Student: What chemical problem does this site on a Burkholderiaceae lysozyme pose for a small helical binder?

Tutor: It mixes greasy side chains with acidic and polar ones, across helices and a loop. A binder has to cover the greasy parts without burying polar groups that are left with no partner. The structures and outcomes here all come from computation, and none is checked in a lab.

Student: The target sequence is: MAVNNLIASQSCVDRIKATEELRLVGYLCPAGVPTDGWGHTGPEVRVGRQITLATAQANFDGDLYRKAEQPILNSVKVPLNQNQFDALVSLVFNIGAGNFASSTLLQKLNNRDYAGAAGQFLVWNKVRDPHTKQLVVSNGLSARRAAEKATFETAVA

The starting 64-residue minibinder is: ESEAREAFLILLRQANESKDEDFRKYQLRRFYSSAKSYAKENGDDSGFTKRFREAIAAVLERLQ

The predicted pose of the binder on its target:
Amino acid sequence: MAVNNLIASQSCVDRIKATEELRLVGYLCPAGVPTDGWGHTGPEVRVGRQITLATAQANFDGDLYRKAEQPILNSVKVPLNQNQFDALVSLVFNIGAGNFASSTLLQKLNNRDYAGAAGQFLVWNKVRDPHTKQLVVSNGLSARRAAEKATFETAVA
Amino acid sequence: ESEAREAFLILLRQANESKDEDFRKYQLRRFYSSAKSYAKENGDDSGFTKRFREAIAAVLERLQ
Repeated sequence: MAVNNLIASQSCVDRIKATEELRLVGYLCPAGVPTDGWGHTGPEVRVGRQITLATAQANFDGDLYRKAEQPILNSVKVPLNQNQFDALVSLVFNIGAGNFASSTLLQKLNNRDYAGAAGQFLVWNKVRDPHTKQLVVSNGLSARRAAEKATFETAVA
Repeated sequence: ESEAREAFLILLRQANESKDEDFRKYQLRRFYSSAKSYAKENGDDSGFTKRFREAIAAVLERLQ
């Protein structure tokens, strides 16, 4: 049985959606992947095909659940408050469940080192340069990680 | 608000039709959270929104 029984708060959901533009007509993302809704990809997505808002919402719920919330609930073995959970959801949605599962962040968190885990948000700030294939610091990701760290560290009222 | 109500009812129907029991429960929890947030944001816990939120909570309780 999981230690935590949480879902992302609505404010967390709203912040994640603010990062994504809602597109009800399928398009190709910069990487050439068919995309619709709030950044949703999958074998059913068709460039040029219109989906309903209800479909976009269901796909987003599925993505949030499978790609972030369930990985966190399954792997974090220590208590989390809502702000800590929201911060983790935002991070994992962006970096992926695989990266989270092997992260120093998760290791520190499961050793009850919450402060050390908070610091580990900051290390996930690089993107792969498409030409050199090297990881380079992204100012946008650095800012996002700092905001997520701040959320993680915010006391619950 | 009538657009939000229609979207909410459609999403609720889709969640109830899901064969994945755990995901269905999750979707209902998500809908409940959205309805609560909408009522708070608009200062409106009107009869429909409140009744809908309570119905979702009751279904979630039975699925325990």

How do they meet?

Tutor: In the binder's first helix, Ile10 and Leu11 rest on target Ala54, with Leu11 also reaching Gln57. In its second, Phe23 and Tyr26 lie against target Asp61 and Tyr65, Arg29 and Arg30 hydrogen-bond to the target's loop, and Ser34 and Ser37 meet target Gln10. Each step mutates the binder, starting from the running best.

Student: Does Tyr26Met with Ser33Tyr bring about stronger binding than the starting design's?

Tutor: No, predicted binding weakens. Tyr26 packs against target Ile7, Asp61, Tyr65 and Glu69 and hydrogen-bonds to Glu69, a bond methionine cannot supply. Ser33 only grazes target Ile7 and Gln10. The variant has no reliable pose, and either mutation could be responsible.

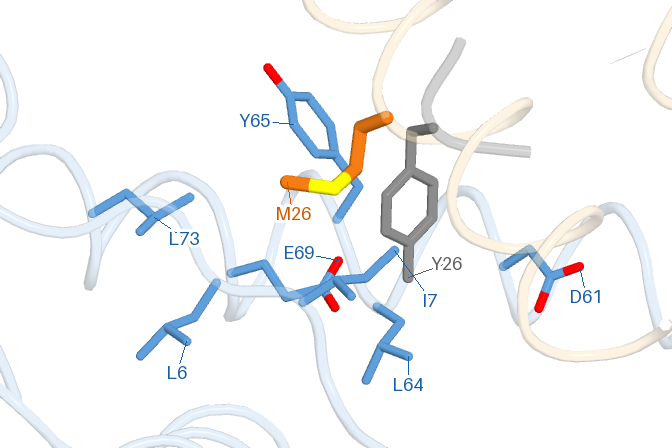
Tyr26Met near target Ile7, Tyr65 and Glu69, with the old side chain gray, the new one orange and target residues blue. In every panel, a dashed line is a polar contact in that particular model; only those that persist from model to model count as bonds in the text.

Student: Should Tyr26Trp alone go into the affinity-maturation round?

Tutor: Not on this design, where it is expected to undermine binding. Tryptophan is aromatic and can donate a hydrogen bond, but its shape differs and its donor sits elsewhere. Without a dependable pose, the cause stays uncertain.

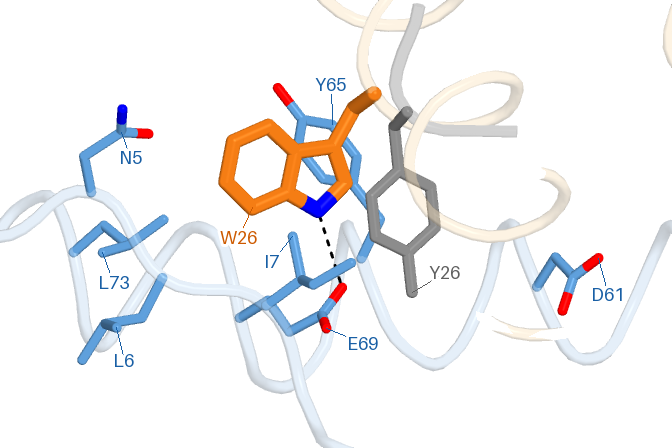
Tyr26Trp beside target Ile7, Asp61, Tyr65 and Glu69.

Student: Suppose someone swapped in Ala7Pro and Tyr26Arg. Would that be an upgrade?

Tutor: No, a predicted downgrade, with no settled placement. Binder Ala7 has no steady target contact, but proline could disrupt the first helix. Arginine might pair with target Glu69, yet it gives up the ring against Tyr65. The two effects can't be separated.

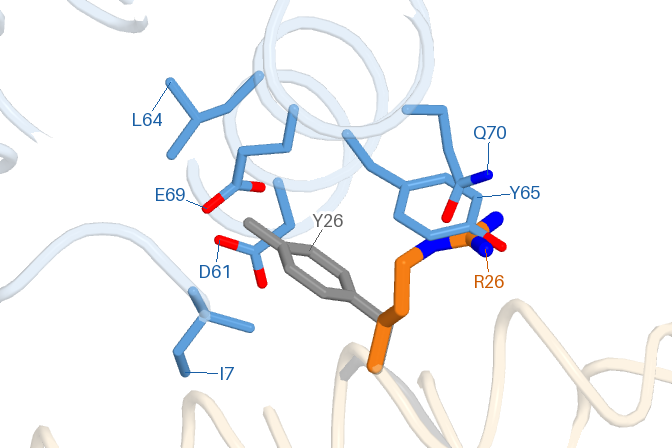
Tyr26Arg laid onto the earlier design's pose, near target Asp61, Tyr65 and Glu69.

Student: Do Leu11Pro and Asp22His strengthen binding?

Tutor: No, modelled binding weakens and the docking is uncertain. Leu11 rests on target Ala54 and Gln57, while Asp22 just brushes target Tyr65. Proline shortens a contacting side chain and removes a helical backbone hydrogen bond, which makes it a plausible but unproven cause.

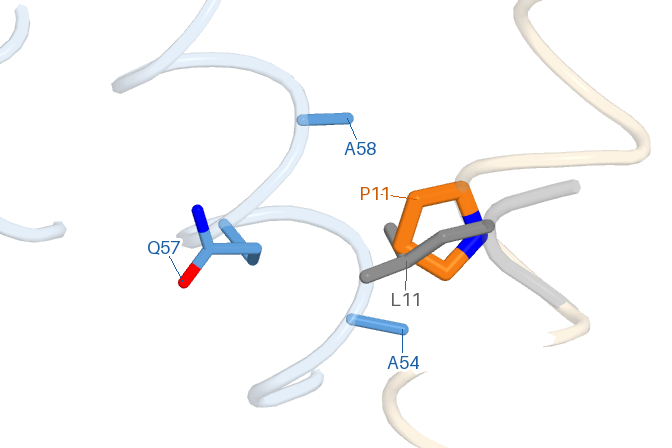
Leu11Pro beside target Ala54, Gln57 and Ala58.

Student: Should Tyr26Leu go forward?

Tutor: No, it is predicted to hurt binding, and no convincing pose emerges. Leucine is hydrophobic but has neither a flat ring for target Tyr65 nor a donor for Glu69. Greasiness alone seems insufficient here.

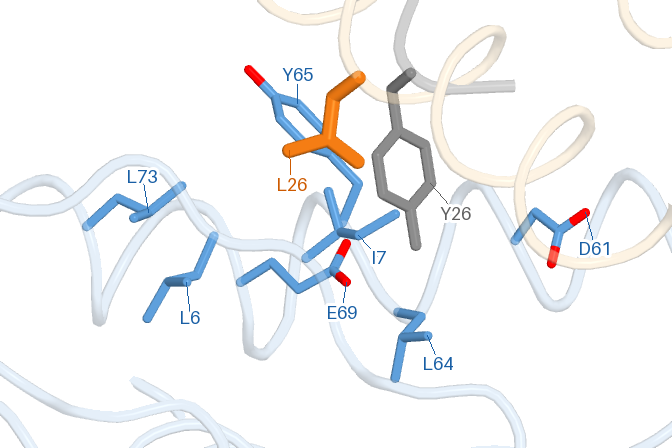
Tyr26Leu among target Ile7, Leu64, Tyr65 and Glu69.

Student: Would swapping in Phe23Tyr and Tyr26Phe be an upgrade?

Tutor: No, a computed downgrade. In effect a hydroxyl moves from position 26, where it bonds to target Glu69, to the ring lying on target Asp61, Gly62 and Tyr65. Either change might matter, and the pose is too uncertain to say.

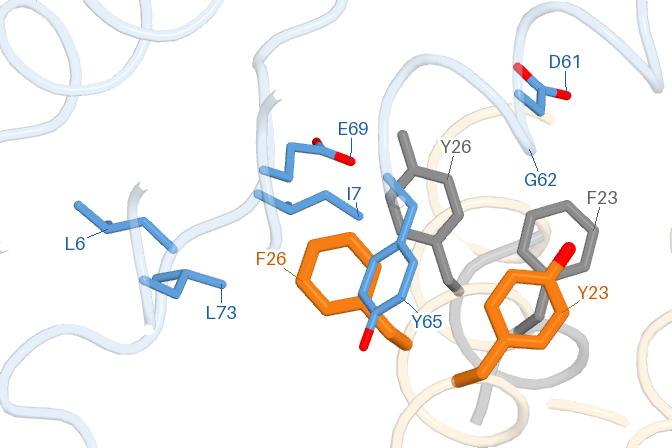
Tyr26Phe and Phe23Tyr near target Asp61, Gly62, Tyr65 and Glu69.

Student: Does Tyr26Leu with Ser37Asn bind more strongly than the running best?

Tutor: No, it is expected to bind more weakly, with no trustworthy pose. Ser37 sits against target Gln10, where asparagine might offer hydrogen bonds. Since Tyr26Leu already loses alone, this shows only that Asn37 doesn't rescue it.

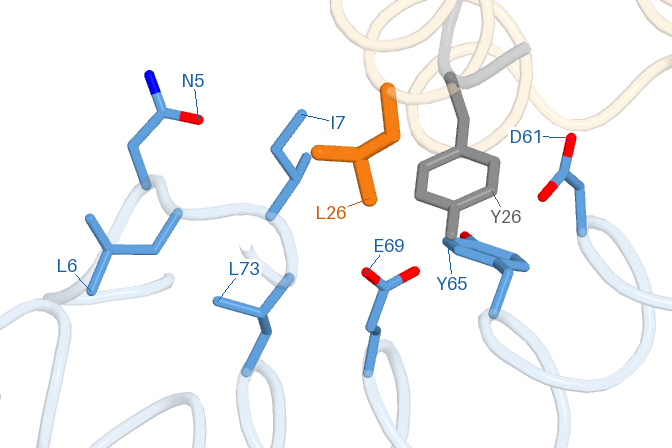
Tyr26Leu near target Ile7, Asp61, Tyr65 and Glu69.

Student: Should Gln27Leu go into the next round?

Tutor: Yes, it boosts predicted binding and becomes the running best. Gln27, in the second helix, skims target Ala58 and Asp61, whereas Leu27 has no steady target contact. The gains appear in the first helix: binder Glu3 meets target Leu53, binder Ala7 meets Gln57, and Leu11 trades Gln57 for Asp61. Leucine may help indirectly, by changing how the binder's helices settle together.

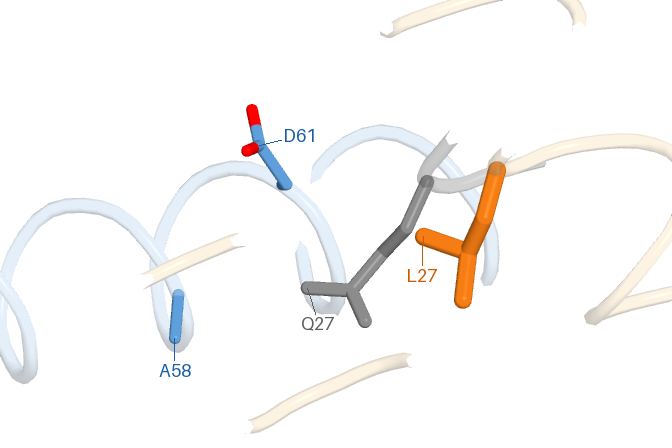
Gln27Leu near target Ala58 and Asp61.

Student: Suppose we add Phe23Tyr and Tyr26Trp to that. An upgrade?

Tutor: No, a large predicted downgrade. In the running best, Phe23 lies on target Tyr65 and Arg66, and Tyr26 on Ile7, Tyr65 and Glu69, still with its hydrogen bond. Enlarging both rings leaves no credible pose, and the blame can't be divided.

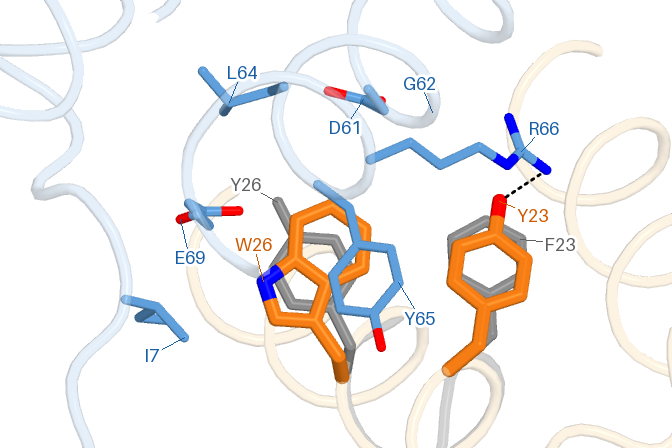
Tyr26Trp and Phe23Tyr near target Tyr65, Arg66 and Glu69.

Student: Do Leu11Ile and Arg30Val bring about stronger binding?

Tutor: No, computed binding weakens sharply and the placement is unreliable. Leu11 now rests on target Ala58 and Asp61. Arg30 hydrogen-bonds to the backbone of target Ala8 and forms a salt bridge with Glu69, and valine can do neither. Both new residues also branch next to the backbone, which helices tend to disfavor.

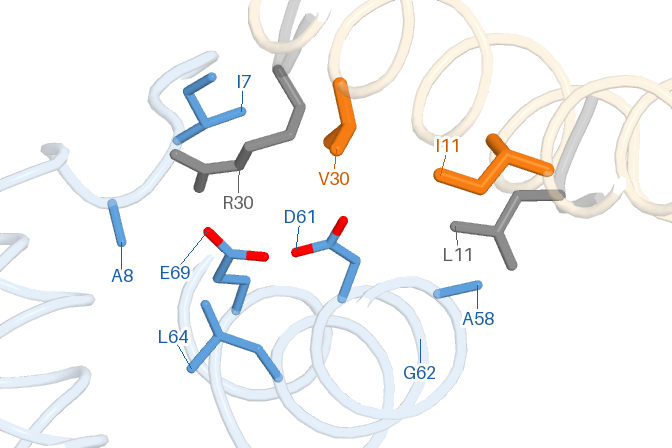
Arg30Val and Leu11Ile with target Ala8, Ala58, Asp61 and Glu69.

Student: Should Arg30Glu be carried forward?

Tutor: No, it is predicted to undermine binding severely, leaving no clear pose. This mutation isolates position 30. Glutamate cannot donate arginine's hydrogen bond to the target's Ala8 backbone, and it would probably repel target Glu69.

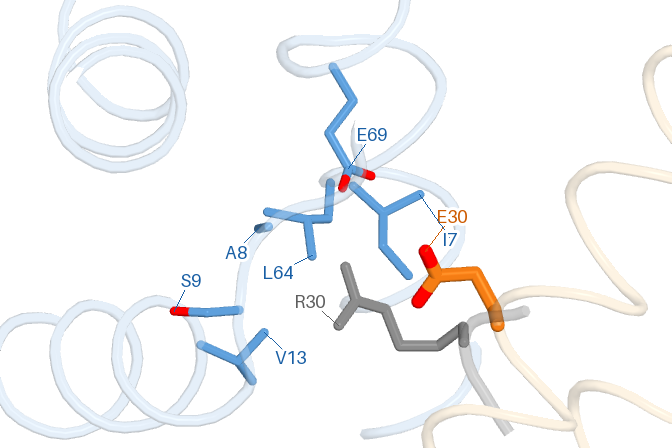
Arg30Glu laid onto the earlier design's pose, near target Ala8 and Glu69.

Student: Would Tyr26Phe with Arg30Gln be an upgrade?

Tutor: No, a steep downgrade in the prediction, without a firm pose. Phenylalanine drops the hydroxyl, and glutamine is shorter than arginine and uncharged. Target Glu69 would lose both its hydrogen bond and its salt bridge, though the share of each mutation is unknown.

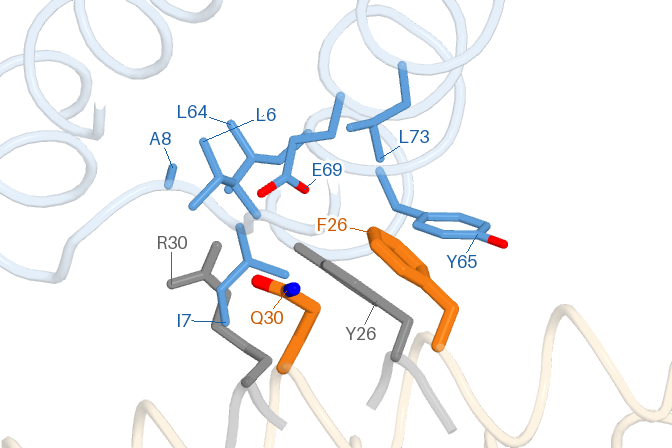
Tyr26Phe and Arg30Gln laid onto the earlier design's pose, near target Ala8, Tyr65 and Glu69.

Student: Do Glu6Phe and Tyr26Gly improve on the running best?

Tutor: No, expected binding is far weaker, and the docking is unresolved. Glu6, in the first helix, rests on target Ala54, where phenylalanine would add bulk. Glycine removes the whole side chain facing target Ile7, Tyr65 and Glu69, and may loosen the second helix. Both could contribute.

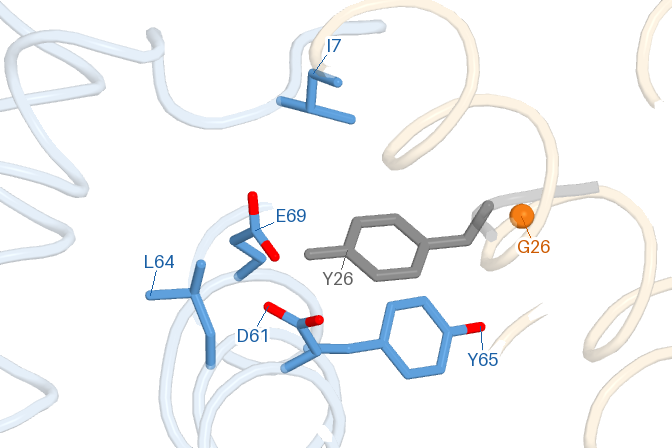
Tyr26Gly laid onto the earlier design's pose, near target Ile7, Tyr65 and Glu69.

Student: Should Tyr26Trp go forward by itself, now that Leu27 is present?

Tutor: No, here it is predicted to damage binding badly. Tyrosine's contacts with target Ile7, Tyr65 and Glu69 give way to an uncertain pose. Leu27 is apparently not enough to accommodate tryptophan.

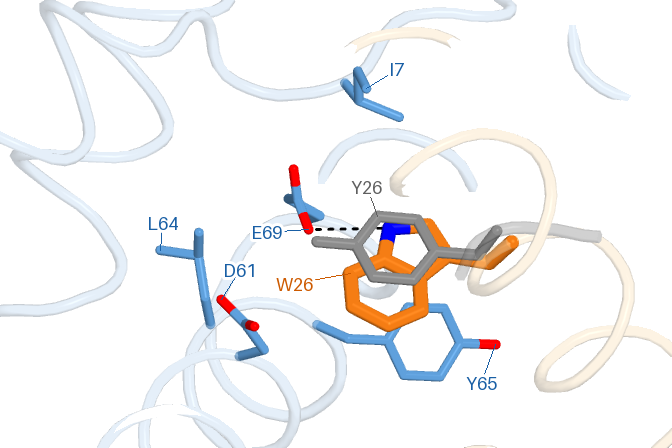
Tyr26Trp among target Ile7, Leu64, Tyr65 and Glu69.

Student: Suppose someone swapped in Tyr26His. Is that an upgrade?

Tutor: No, a large modelled downgrade, with no dependable pose. Histidine has a ring and a donor, but it is smaller and more polar. It may be unable to cover target Ile7 and Tyr65 while reaching Glu69.

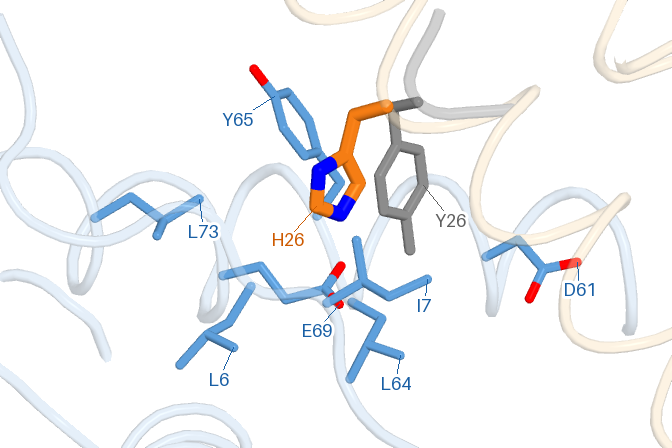
Tyr26His near target Ile7, Tyr65 and Glu69.

Student: Do Ser33Leu and Arg53Met bring about stronger binding?

Tutor: Yes, stronger binding is predicted, and both join the running best. Where Ser33 only grazes the target, Leu33 packs against its Ile7, a natural hydrophobic match. Ser34's hydrogen bond to target Gln10 now involves backbone. Binder position 53, in the third helix, has no steady target contact before or after. Leu33 is the more visible explanation, but it isn't tested alone.

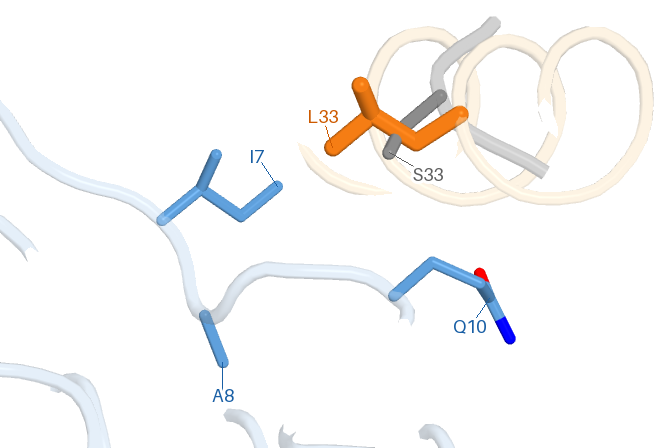
Ser33Leu beside target Ile7, Ala8 and Gln10.

Student: Should Tyr26Trp with Glu41Lys go into the next round?

Tutor: Yes, the pair boosts predicted binding and makes the new running best. Trp26 keeps tyrosine's contacts with target Ile7, Tyr65 and Glu69, including the hydrogen bond, and adds Asp61 and Leu64. Glu41 has no steady contact, but Lys41 forms a salt bridge with target Asp14. Meanwhile Arg30 gains a hydrogen bond to target Gln10, giving up its Glu69 salt bridge and its packing on Ile7.

Student: Why does tryptophan fare differently this time?

Tutor: Perhaps Lys41, or the Leu33 and Met53 already present, steadies an arrangement that suits the larger ring. Lys41 is never tried alone, so the gain can't be assigned to either new mutation.

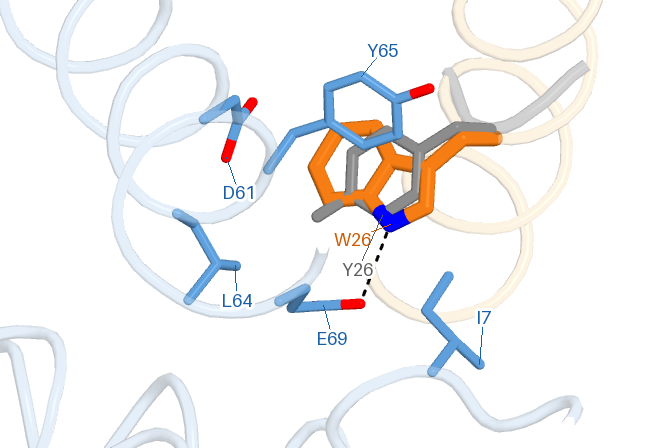
Tyr26Trp among target Ile7, Asp61, Leu64, Tyr65 and Glu69.

Student: Would swapping in Asp22Ser be an upgrade?

Tutor: No, a predicted downgrade, so Asp22 stays. Both side chains merely brush target Tyr65. The backbone hydrogen bond between binder Ser34 and target Gln10 disappears, but that is far along the helix, and the local contacts don't explain the loss.

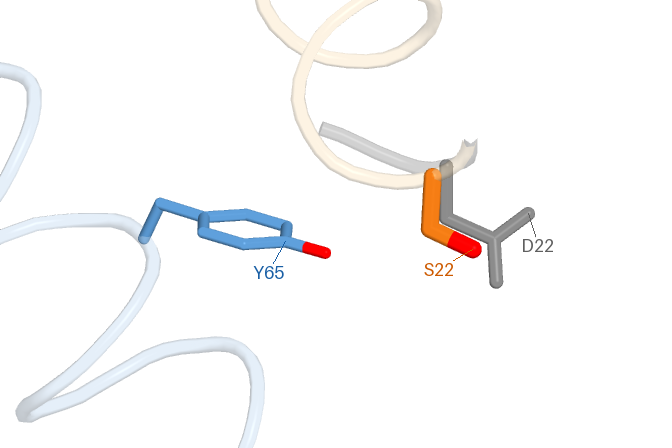
Asp22Ser beside target Tyr65.

Student: Which design comes out best overall?

Tutor: The one carrying Gln27Leu, Ser33Leu, Arg53Met, Tyr26Trp and Glu41Lys. It is predicted to bind far better than the start, with a confidently modelled interface. Its sequence is: ESEAREAFLILLRQANESKDEDFRKWLLRRFYLSAKSYAKKNGDDSGFTKRFMEAIAAVLERLQ

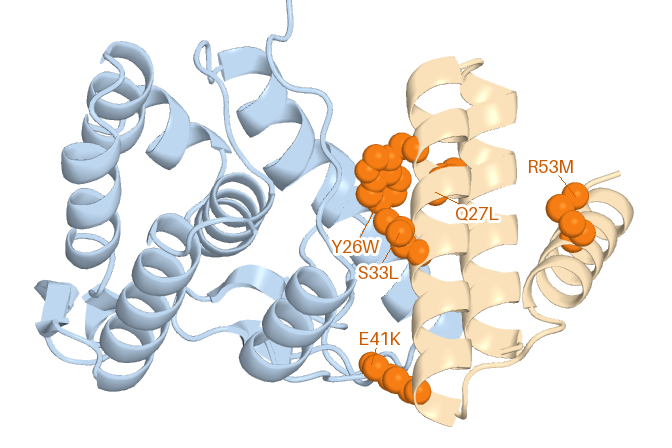
The final complex, with the target pale blue, the binder pale orange and side chains that differ from the start as orange spheres.

Student: So what does this target want from a binder?

Tutor: The predictions favor a large aromatic hydrogen-bond donor at binder position 26, covering target Ile7 and Tyr65 and bonding to Glu69. Tyrosine serves through most of the steps, while tryptophan is favored only alongside Leu33, Met53 and Lys41. They also favor arginine at 30, whose bond to the target's Ala8 backbone persists even when its salt bridge goes.

Around those, the best design puts Phe23 on target Tyr65 and Arg66, Arg29 and Leu33 on Ile7, Ser34 and Ser37 at Gln10, and a positive Lys41 opposite Asp14. Its first helix lays the nonpolar Ala7, Ile10 and Leu11 around target Ala58, with Glu3 and Glu6 on Leu53 and Ala54. Leucine at 27 is favored even without steady target contact.

The predictions argue against leucine or histidine at 26, glutamate at 30 and serine at 22. Helix prolines, tyrosine at 23 and the other replacements at 26 and 30 also appear in losing variants, though only paired with another mutation. And as tryptophan shows, a side chain disfavored in one design may be favored once the rest of the binder changes.